Side-chain substitutions in a minibinder against a putative transcriptional regulator

The binder covers a mostly helical surface of a putative transcriptional regulator from Oscillatoria acuminata, where lysines and arginines lie among threonines, a tyrosine and a short loop. All structures and outcomes here are computed, and none has been checked by experiment.

The target, possibly one domain of the full protein: MSSVSAAVAPMIVWRLKIMMAIKDINSRELAEITGLAYGTITKLRTQDPSRIDVGTLNLLCMALDCTPGDLLEFVPDEN

The starting 68-residue minibinder: MKLSKKAKKLKKKLIKKGVDENDVDAVISEFADGGPEEGRYAAEQMFPDNYEKNEDLAEEFFEALAEQ

In silico complex, binder last:
Amino acid sequence: MSSVSAAVAPMIVWRLKIMMAIKDINSRELAEITGLAYGTITKLRTQDPSRIDVGTLNLLCMALDCTPGDLLEFVPDEN
Amino acid sequence: MKLSKKAKKLKKKLIKKGVDENDVDAVISEFADGGPEEGRYAAEQMFPDNYEKNEDLAEEFFEALAEQ
Repeated sequence: MSSVSAAVAPMIVWRLKIMMAIKDINSRELAEITGLAYGTITKLRTQDPSRIDVGTLNLLCMALDCTPGDLLEFVPDEN
Repeated sequence: MKLSKKAKKLKKKLIKKGVDENDVDAVISEFADGGPEEGRYAAEQMFPDNYEKNEDLAEEFFEALAEQ
């Protein structure tokens, strides 16, 4: 059996797109509020990052009025 | 967003012209969620500076997306 680690479904779920939808904030607006480049924002929205700066996380949380736990959810085994 | 046959062909053309696939995928997502205006804005921000041919191809791409 090839290892599950090679086909890893992440146990950390990146929720930026969901939070943006909940808050009704699009990529243009979020880039404006945070001062981050538009390309950075839209790729963070559409793709899971392998790393994220704490400074970036701070800006996102302030802009979306949320916490890091709203953007990064740990989802262990379902029981 | 699921891509039609025409849209898939146009995506391949964009990649051949040097647009990173992740950038194309981001543009598709912006189009799907915000419509043609947001898709076009994303393309203007993310496609290479020698944009003239990419702009025309991007418009063909958006037309194909709108048709599905």

The binder meets this surface with two helices. Helix 2 brings S29, E30 and D33 around target R45, while helix 3 sets Y41, A42 and Q45 against target Y38. Each mutant is made from the best design so far and compared with it.

The first mutant is M46->Y, in helix 3, where the methionine rests against target T42 and K43. Predicted affinity falls sharply. No reliable bound arrangement emerges, so there are no new contacts to inspect. A rigid ring may be hard to fit where a flexible chain sits so close to the target.

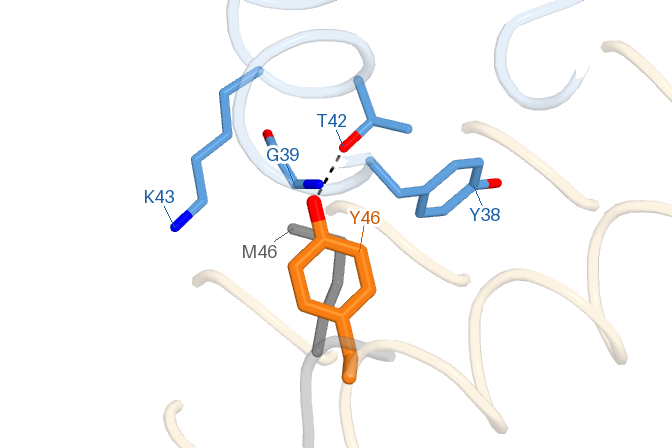
M46->Y near target Y38, G39, T42 and K43, with the old side chain gray, the new one orange and target residues blue. Throughout, dashed lines are the polar contacts of just the one model drawn; the text counts only contacts that most of the models share.

Next come S29->D and G34->F in helix 2, with A58->V in helix 5. S29 hydrogen-bonds to target R45 and lies against T46, while G34 and A58 have no lasting target contact. The mutant comes out ahead in the prediction, and all three substitutions are carried forward.

D29 keeps the backbone hydrogen bond to target R45 and the T46 contact, and trades the other R45 hydrogen bond for a salt bridge to K17. F34 settles against target N26 and R45, while V58 stays off the interface. Elsewhere, binder N22 loses its hydrogen bond to target Q47, and binder E30 and M46 loosen their hold on target T42. The charge pair or the added ring surface could outweigh these losses, but this mutant cannot separate its substitutions.

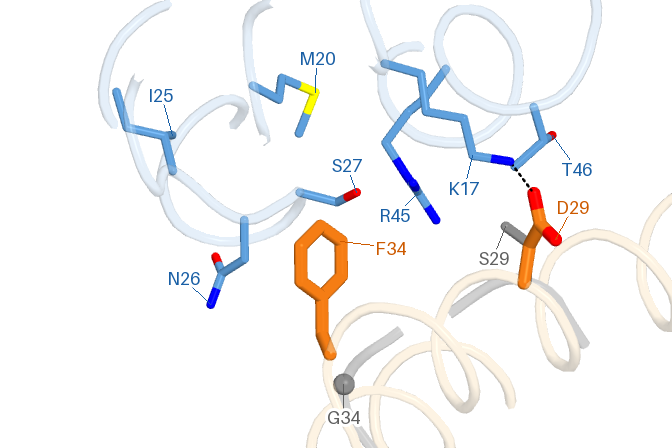
S29->D and G34->F with target K17, N26, R45 and T46.

E37->D shortens a helix 3 acid that only grazes target R28. Predicted affinity is about the same, and E37 stays. The aspartate also just brushes R28, so length probably matters little at this edge position.

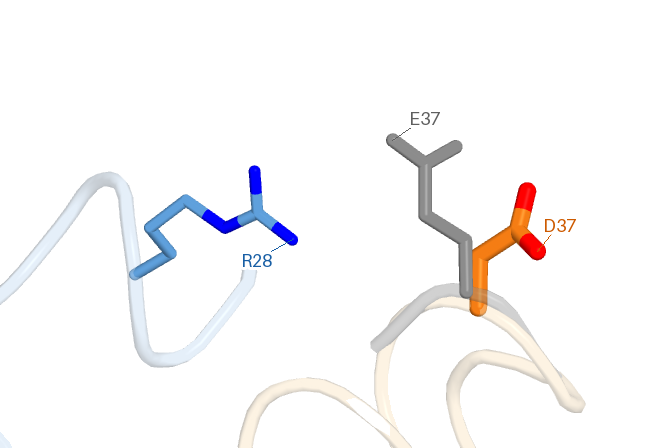
E37->D beside target R28.

Another mutant combines E30->K, E37->D and A42->G. E30 hydrogen-bonds to target S27 and Y38, rests on T42 and forms a salt bridge with R45. E37 skims target R28, and A42 sits against target Y38. The set is computed to be strongly unfavorable, with no dependable placement of the binder. Since E37->D is neutral alone, suspicion falls on the lysine, which would face a positive arginine, and the glycine, which removes a packing methyl and tends to destabilize helices.

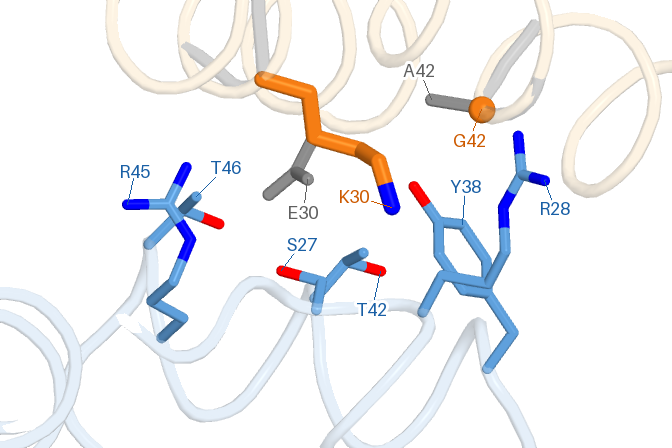
E30->K and A42->G laid onto the earlier pose, with target S27, Y38, T42 and R45.

E38->L, A42->F and M46->V all alter helix 3. Binder E38 pairs with target R28, A42 touches target Y38, and M46 now hardly reaches target T42. This mutant comes out far behind in the prediction. Its binding mode is unresolved, though a lost salt bridge and a ring crowded into an alanine's space are both plausible causes.

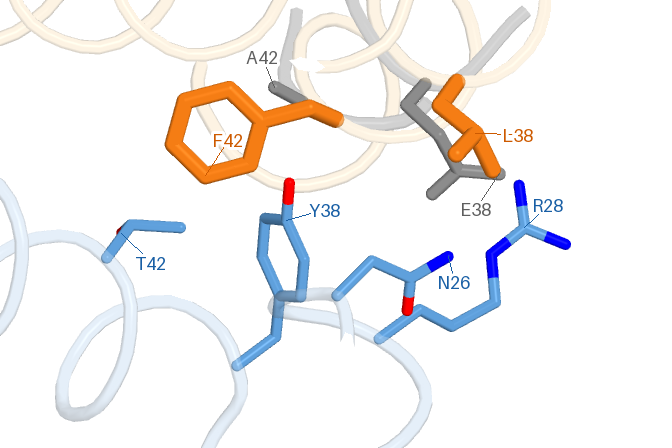
E38->L and A42->F overlaid on the earlier pose, with target N26, R28, Y38 and T42.

A32->S adds a hydroxyl to a helix 2 residue with no persistent target contact. The prediction hardly moves, and the alanine is kept. The serine finds no partner on the target either, which probably explains the indifference.

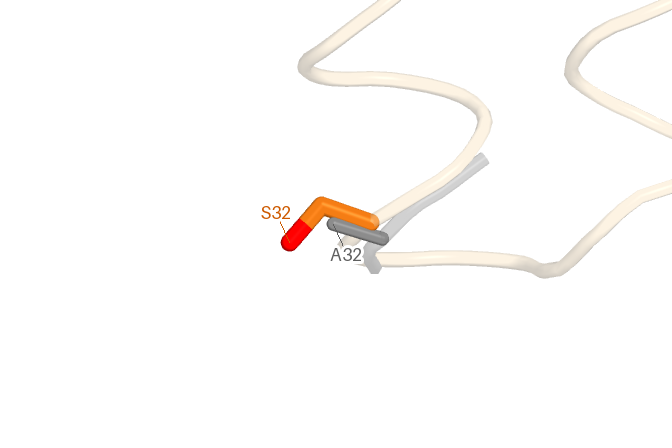
A32->S, with no target residue near enough to draw.

D29->N, F34->Y and Y41->F are tried together. D29 contacts target K17, R45 and T46, F34 lies on target N26 and R45, and Y41 on target R28 and Y38. Predicted binding holds level, so none is adopted. N29 gives up the salt bridge but hydrogen-bonds to target T46, and both rings keep their partners. Binder N22 regains its bond to target Q47, and M46 meets target Y38 and K43. Unless opposing effects cancel, the hydroxyls on these rings seem to matter little.

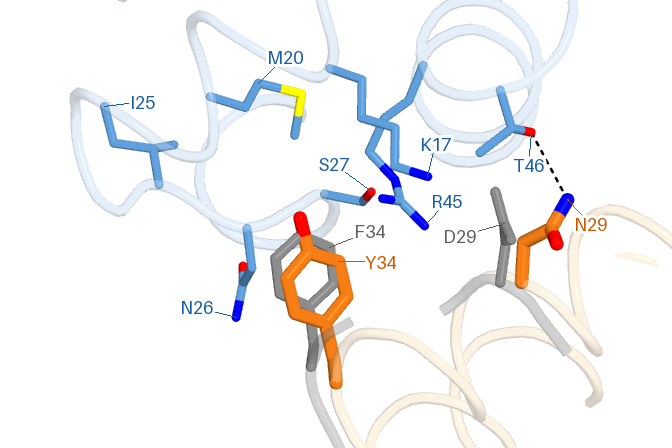
F34->Y and D29->N with target K17, N26, R45 and T46.

The next mutant has D33->E, F34->Y and Y41->E. D33 forms salt bridges with target K17 and R45, F34 covers target N26 and R45, and Y41 leans on target R28 and Y38. The combination is predicted to weaken binding greatly, and it yields no trustworthy complex. Tyrosine at 34 was just tolerated, so the likelier causes are an acid too long for its partners at 33 or the missing ring at 41.

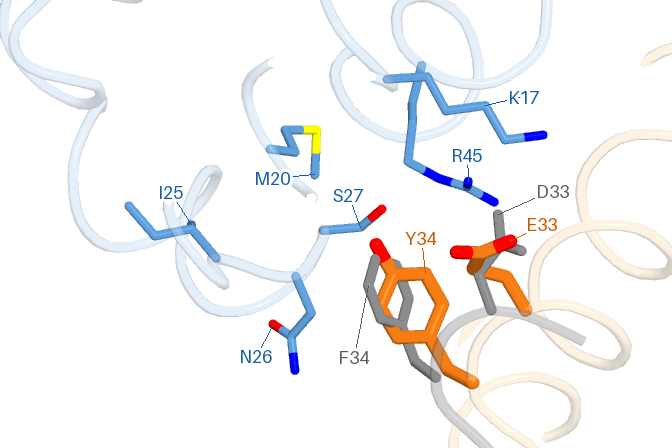
F34->Y and D33->E with target K17, M20, N26 and R45.

F34->Q replaces the ring lying against target N26 and R45 with a flexible amide. Predicted affinity drops steeply. The glutamine still reaches N26 but no longer R45. An aromatic ring offers a broad, flat surface for an arginine to lie against, and its removal here suggests that F34 contributes much of the earlier triple mutant's gain.

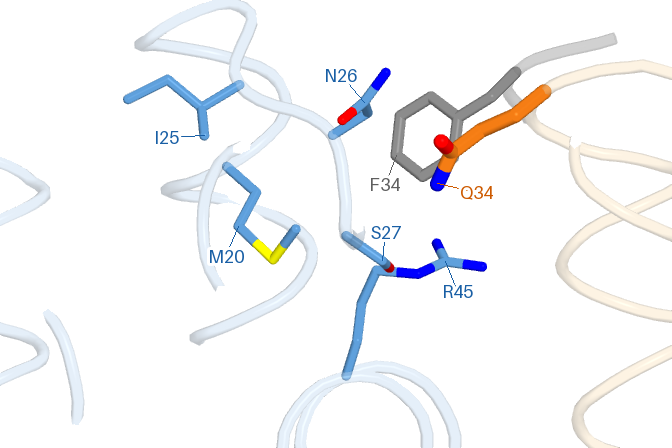
F34->Q among target M20, I25, N26, S27 and R45.

D29->S restores the starting residue where the aspartate pairs with target K17 and touches R45 and T46. The change is computed to be about neutral, and D29 remains. The serine keeps the backbone bond to R45 and recovers its other hydrogen bond there, while the K17 and T46 contacts go. The salt bridge from position 29 therefore looks dispensable.

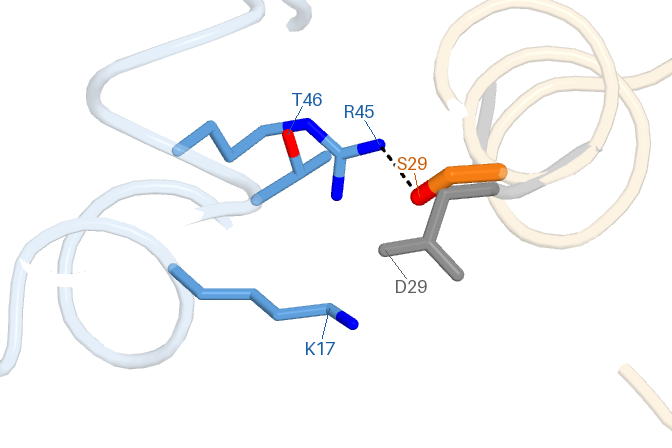
D29->S with target K17, R45 and T46.

D29->E, F34->Y and E38->Q change the acid paired with target K17, the ring on target N26 and R45, and the acid paired with target R28. The mutant draws level in the prediction and is not kept. E29 still reaches K17 and Y34 packs as phenylalanine does, but Q38 only skims target N26, R28 and Y38. The R28 salt bridge may be expendable, or new contacts from binder N22 to target Q47 and binder M46 to target K43 may compensate.

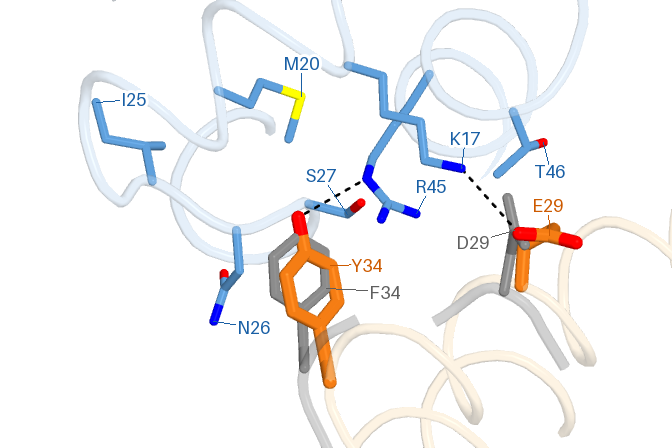
F34->Y and D29->E with target K17, N26, R45 and T46.

E30->R reverses the charge of the glutamate that sits among target S27, Y38, T42 and R45. Computed affinity falls a long way, and the binder cannot be placed with confidence. The likely reason is that a bulky cation now faces target R45 where a salt bridge stood, which also fits the mutant containing E30->K.

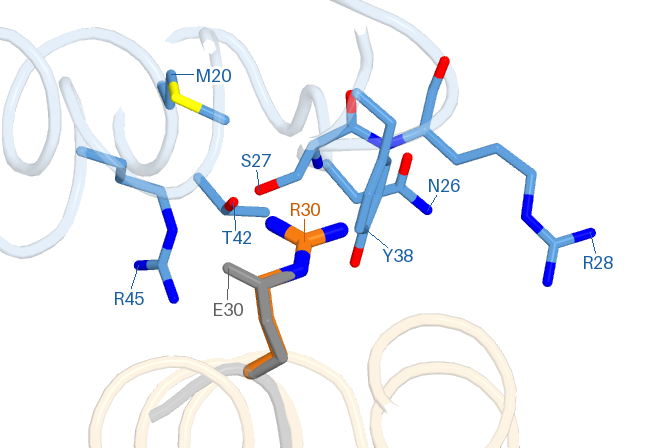
E30->R laid onto the earlier pose, with target S27, Y38, T42 and R45.

M46->Y is now made in the best design so far, where the methionine has only a glancing contact with target T42. Predicted affinity rises, and Y46 is carried forward. The tyrosine hydrogen-bonds to T42, a polar partner well suited to its hydroxyl.

The same substitution was strongly unfavorable in the starting design, which differs only at binder positions 29, 34 and 58. Those changes may shift the binder enough to make room for the ring, as the looser methionine contact suggests. A substitution rejected in one background can be worth retesting in another.

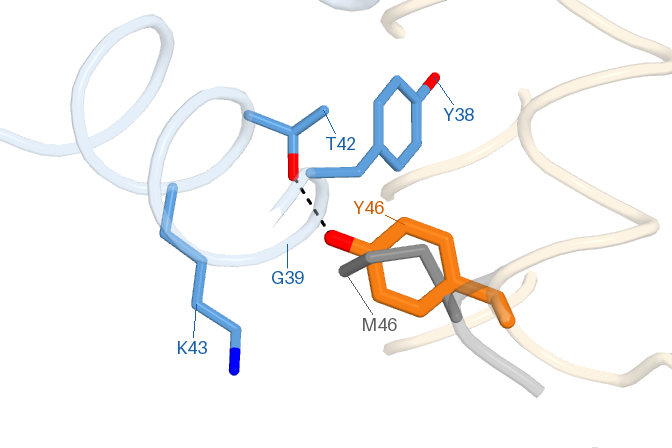
M46->Y with target Y38, G39, T42 and K43.

A42->V enlarges the small side chain tucked against target Y38. It is computed to be highly unfavorable and leaves no convincing docked structure. There is probably too little room for a branched residue, and valine also suits a helix less well than alanine.

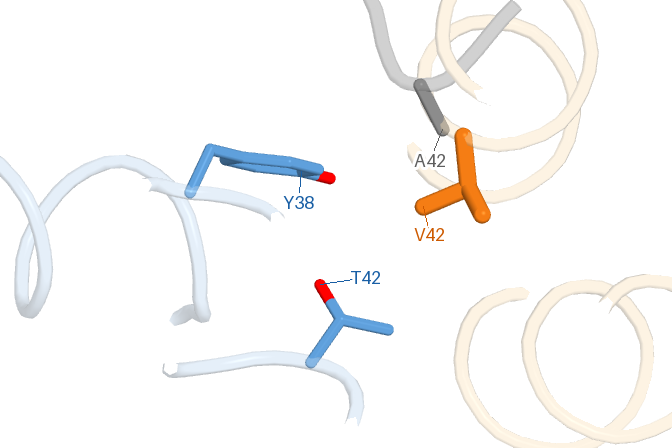
A42->V beside target Y38 and T42.

D33->S removes the carboxylate that bridges target K17 and R45. The mutant lands far behind in the prediction. The serine manages a hydrogen bond to R45, but both salt bridges vanish, as does a contact between binder E38 and target N26 that arrived with Y46. A neutral hydrogen bond is apparently a poor replacement for charge between two basic residues.

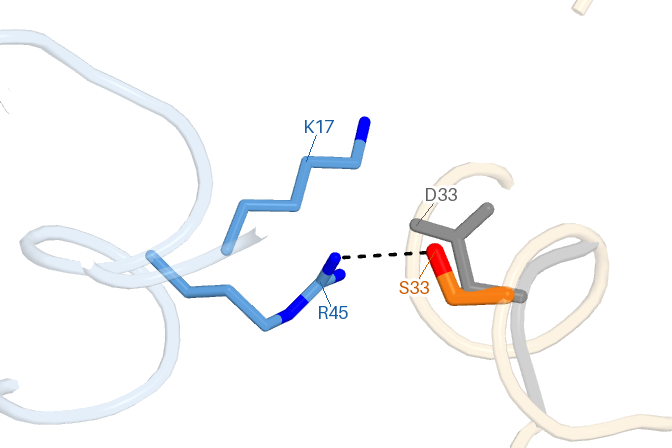
D33->S with target K17 and R45.

D33->K puts a positive charge in place of that same partner of target K17 and R45. This is predicted to weaken binding severely. The lysine scarcely touches R45, and binder E38 again loses target N26. Repulsion may contribute, although the serine result suggests that losing the aspartate is damaging enough.

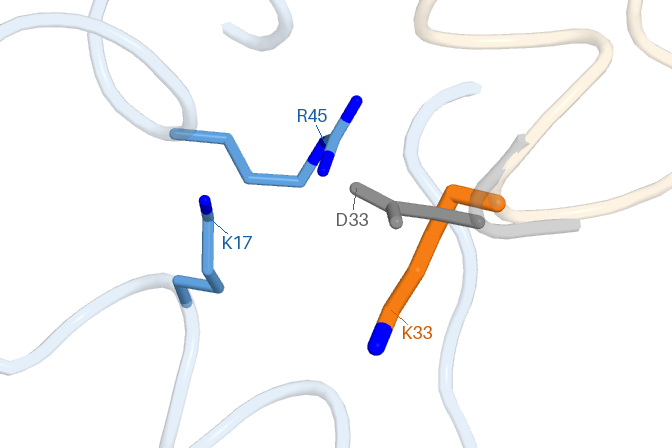
D33->K with target K17 and R45.

F34->Y, Y41->L and Q45->H come as a set. F34 rests on target N26 and R45, Y41 on target R28 and Y38, and Q45 on that same tyrosine. Predicted affinity falls heavily, with no credible binding geometry. Because Y34 appears in two neutral mutants, disturbed packing around target Y38 is the more probable cause.

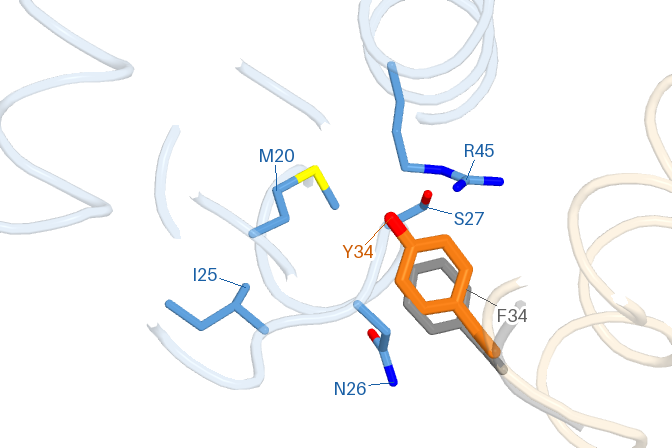
F34->Y overlaid on the earlier pose, with target M20, N26 and R45.

Y41->Q, A42->F and Q45->I replace three residues that surround target Y38, one of which also touches target R28. The computed effect is strongly unfavorable, and the binder's position is uncertain. Given the valine result, phenylalanine at 42 could be enough to explain this, but the other substitutions may share the blame.

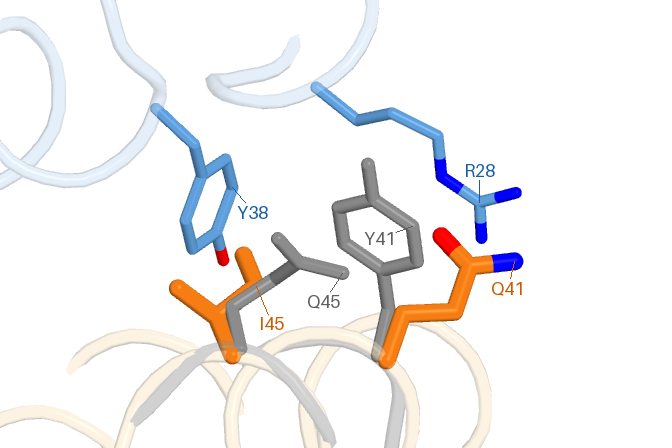
Y41->Q and Q45->I laid onto the earlier pose, with target R28 and Y38.

E30->D, E37->D and Y41->S each shorten a side chain. E30 engages target S27, T42 and R45, E37 brushes target R28, and Y41 lies across target R28 and Y38. The mutant comes out far behind in the prediction, without a well-defined complex. Aspartate may fall short of the glutamate's partners, and serine cannot cover what a ring does, but neither effect is isolated.

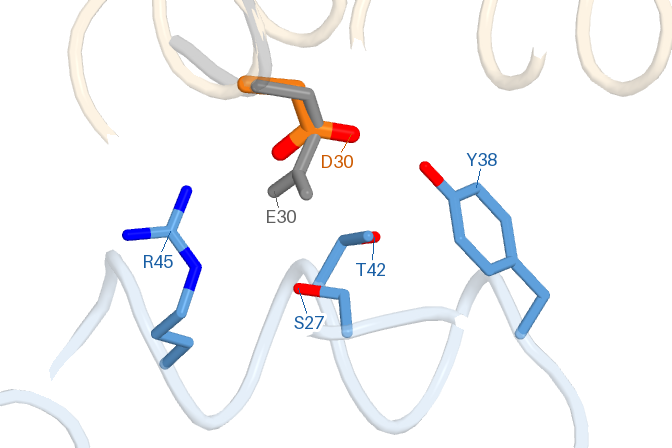
E30->D overlaid on the earlier pose, with target S27, Y38, T42 and R45.

The best design overall carries S29->D, G34->F, M46->Y and A58->V. It comes out far ahead of the start in the prediction, with a confidently modelled interface.

Its sequence: MKLSKKAKKLKKKLIKKGVDENDVDAVIDEFADFGPEEGRYAAEQYFPDNYEKNEDLVEEFFEALAEQ

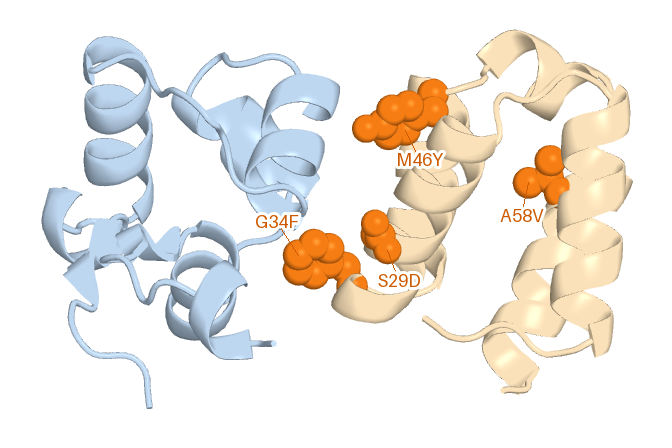
The final complex, with the target pale blue, the binder pale orange and side chains that differ from the start as orange spheres.

Against this target, the predictions favor a helix 2 that surrounds target R45 with two acids and a ring. Binder E30 pairs with it and hydrogen-bonds to target S27, D33 links it with target K17, and F34 lies against it and target N26. Tyrosine also appears acceptable at 34. On helix 3 they favor a small alanine at 42 against target Y38, probably flanked by an aromatic residue at 41, although positions 41 and 45 are never changed alone. Tyrosine at 46 helps, apparently through its bond to target T42, but only in the background carrying the other three substitutions.

Binder positions 29, 32 and 37 tolerate the modest changes tried, and 38 may not need its charge. The things to avoid are a positive charge at 30 or 33, loss of the acid at 33, a flexible polar residue in place of the ring at 34, and extra bulk at 42.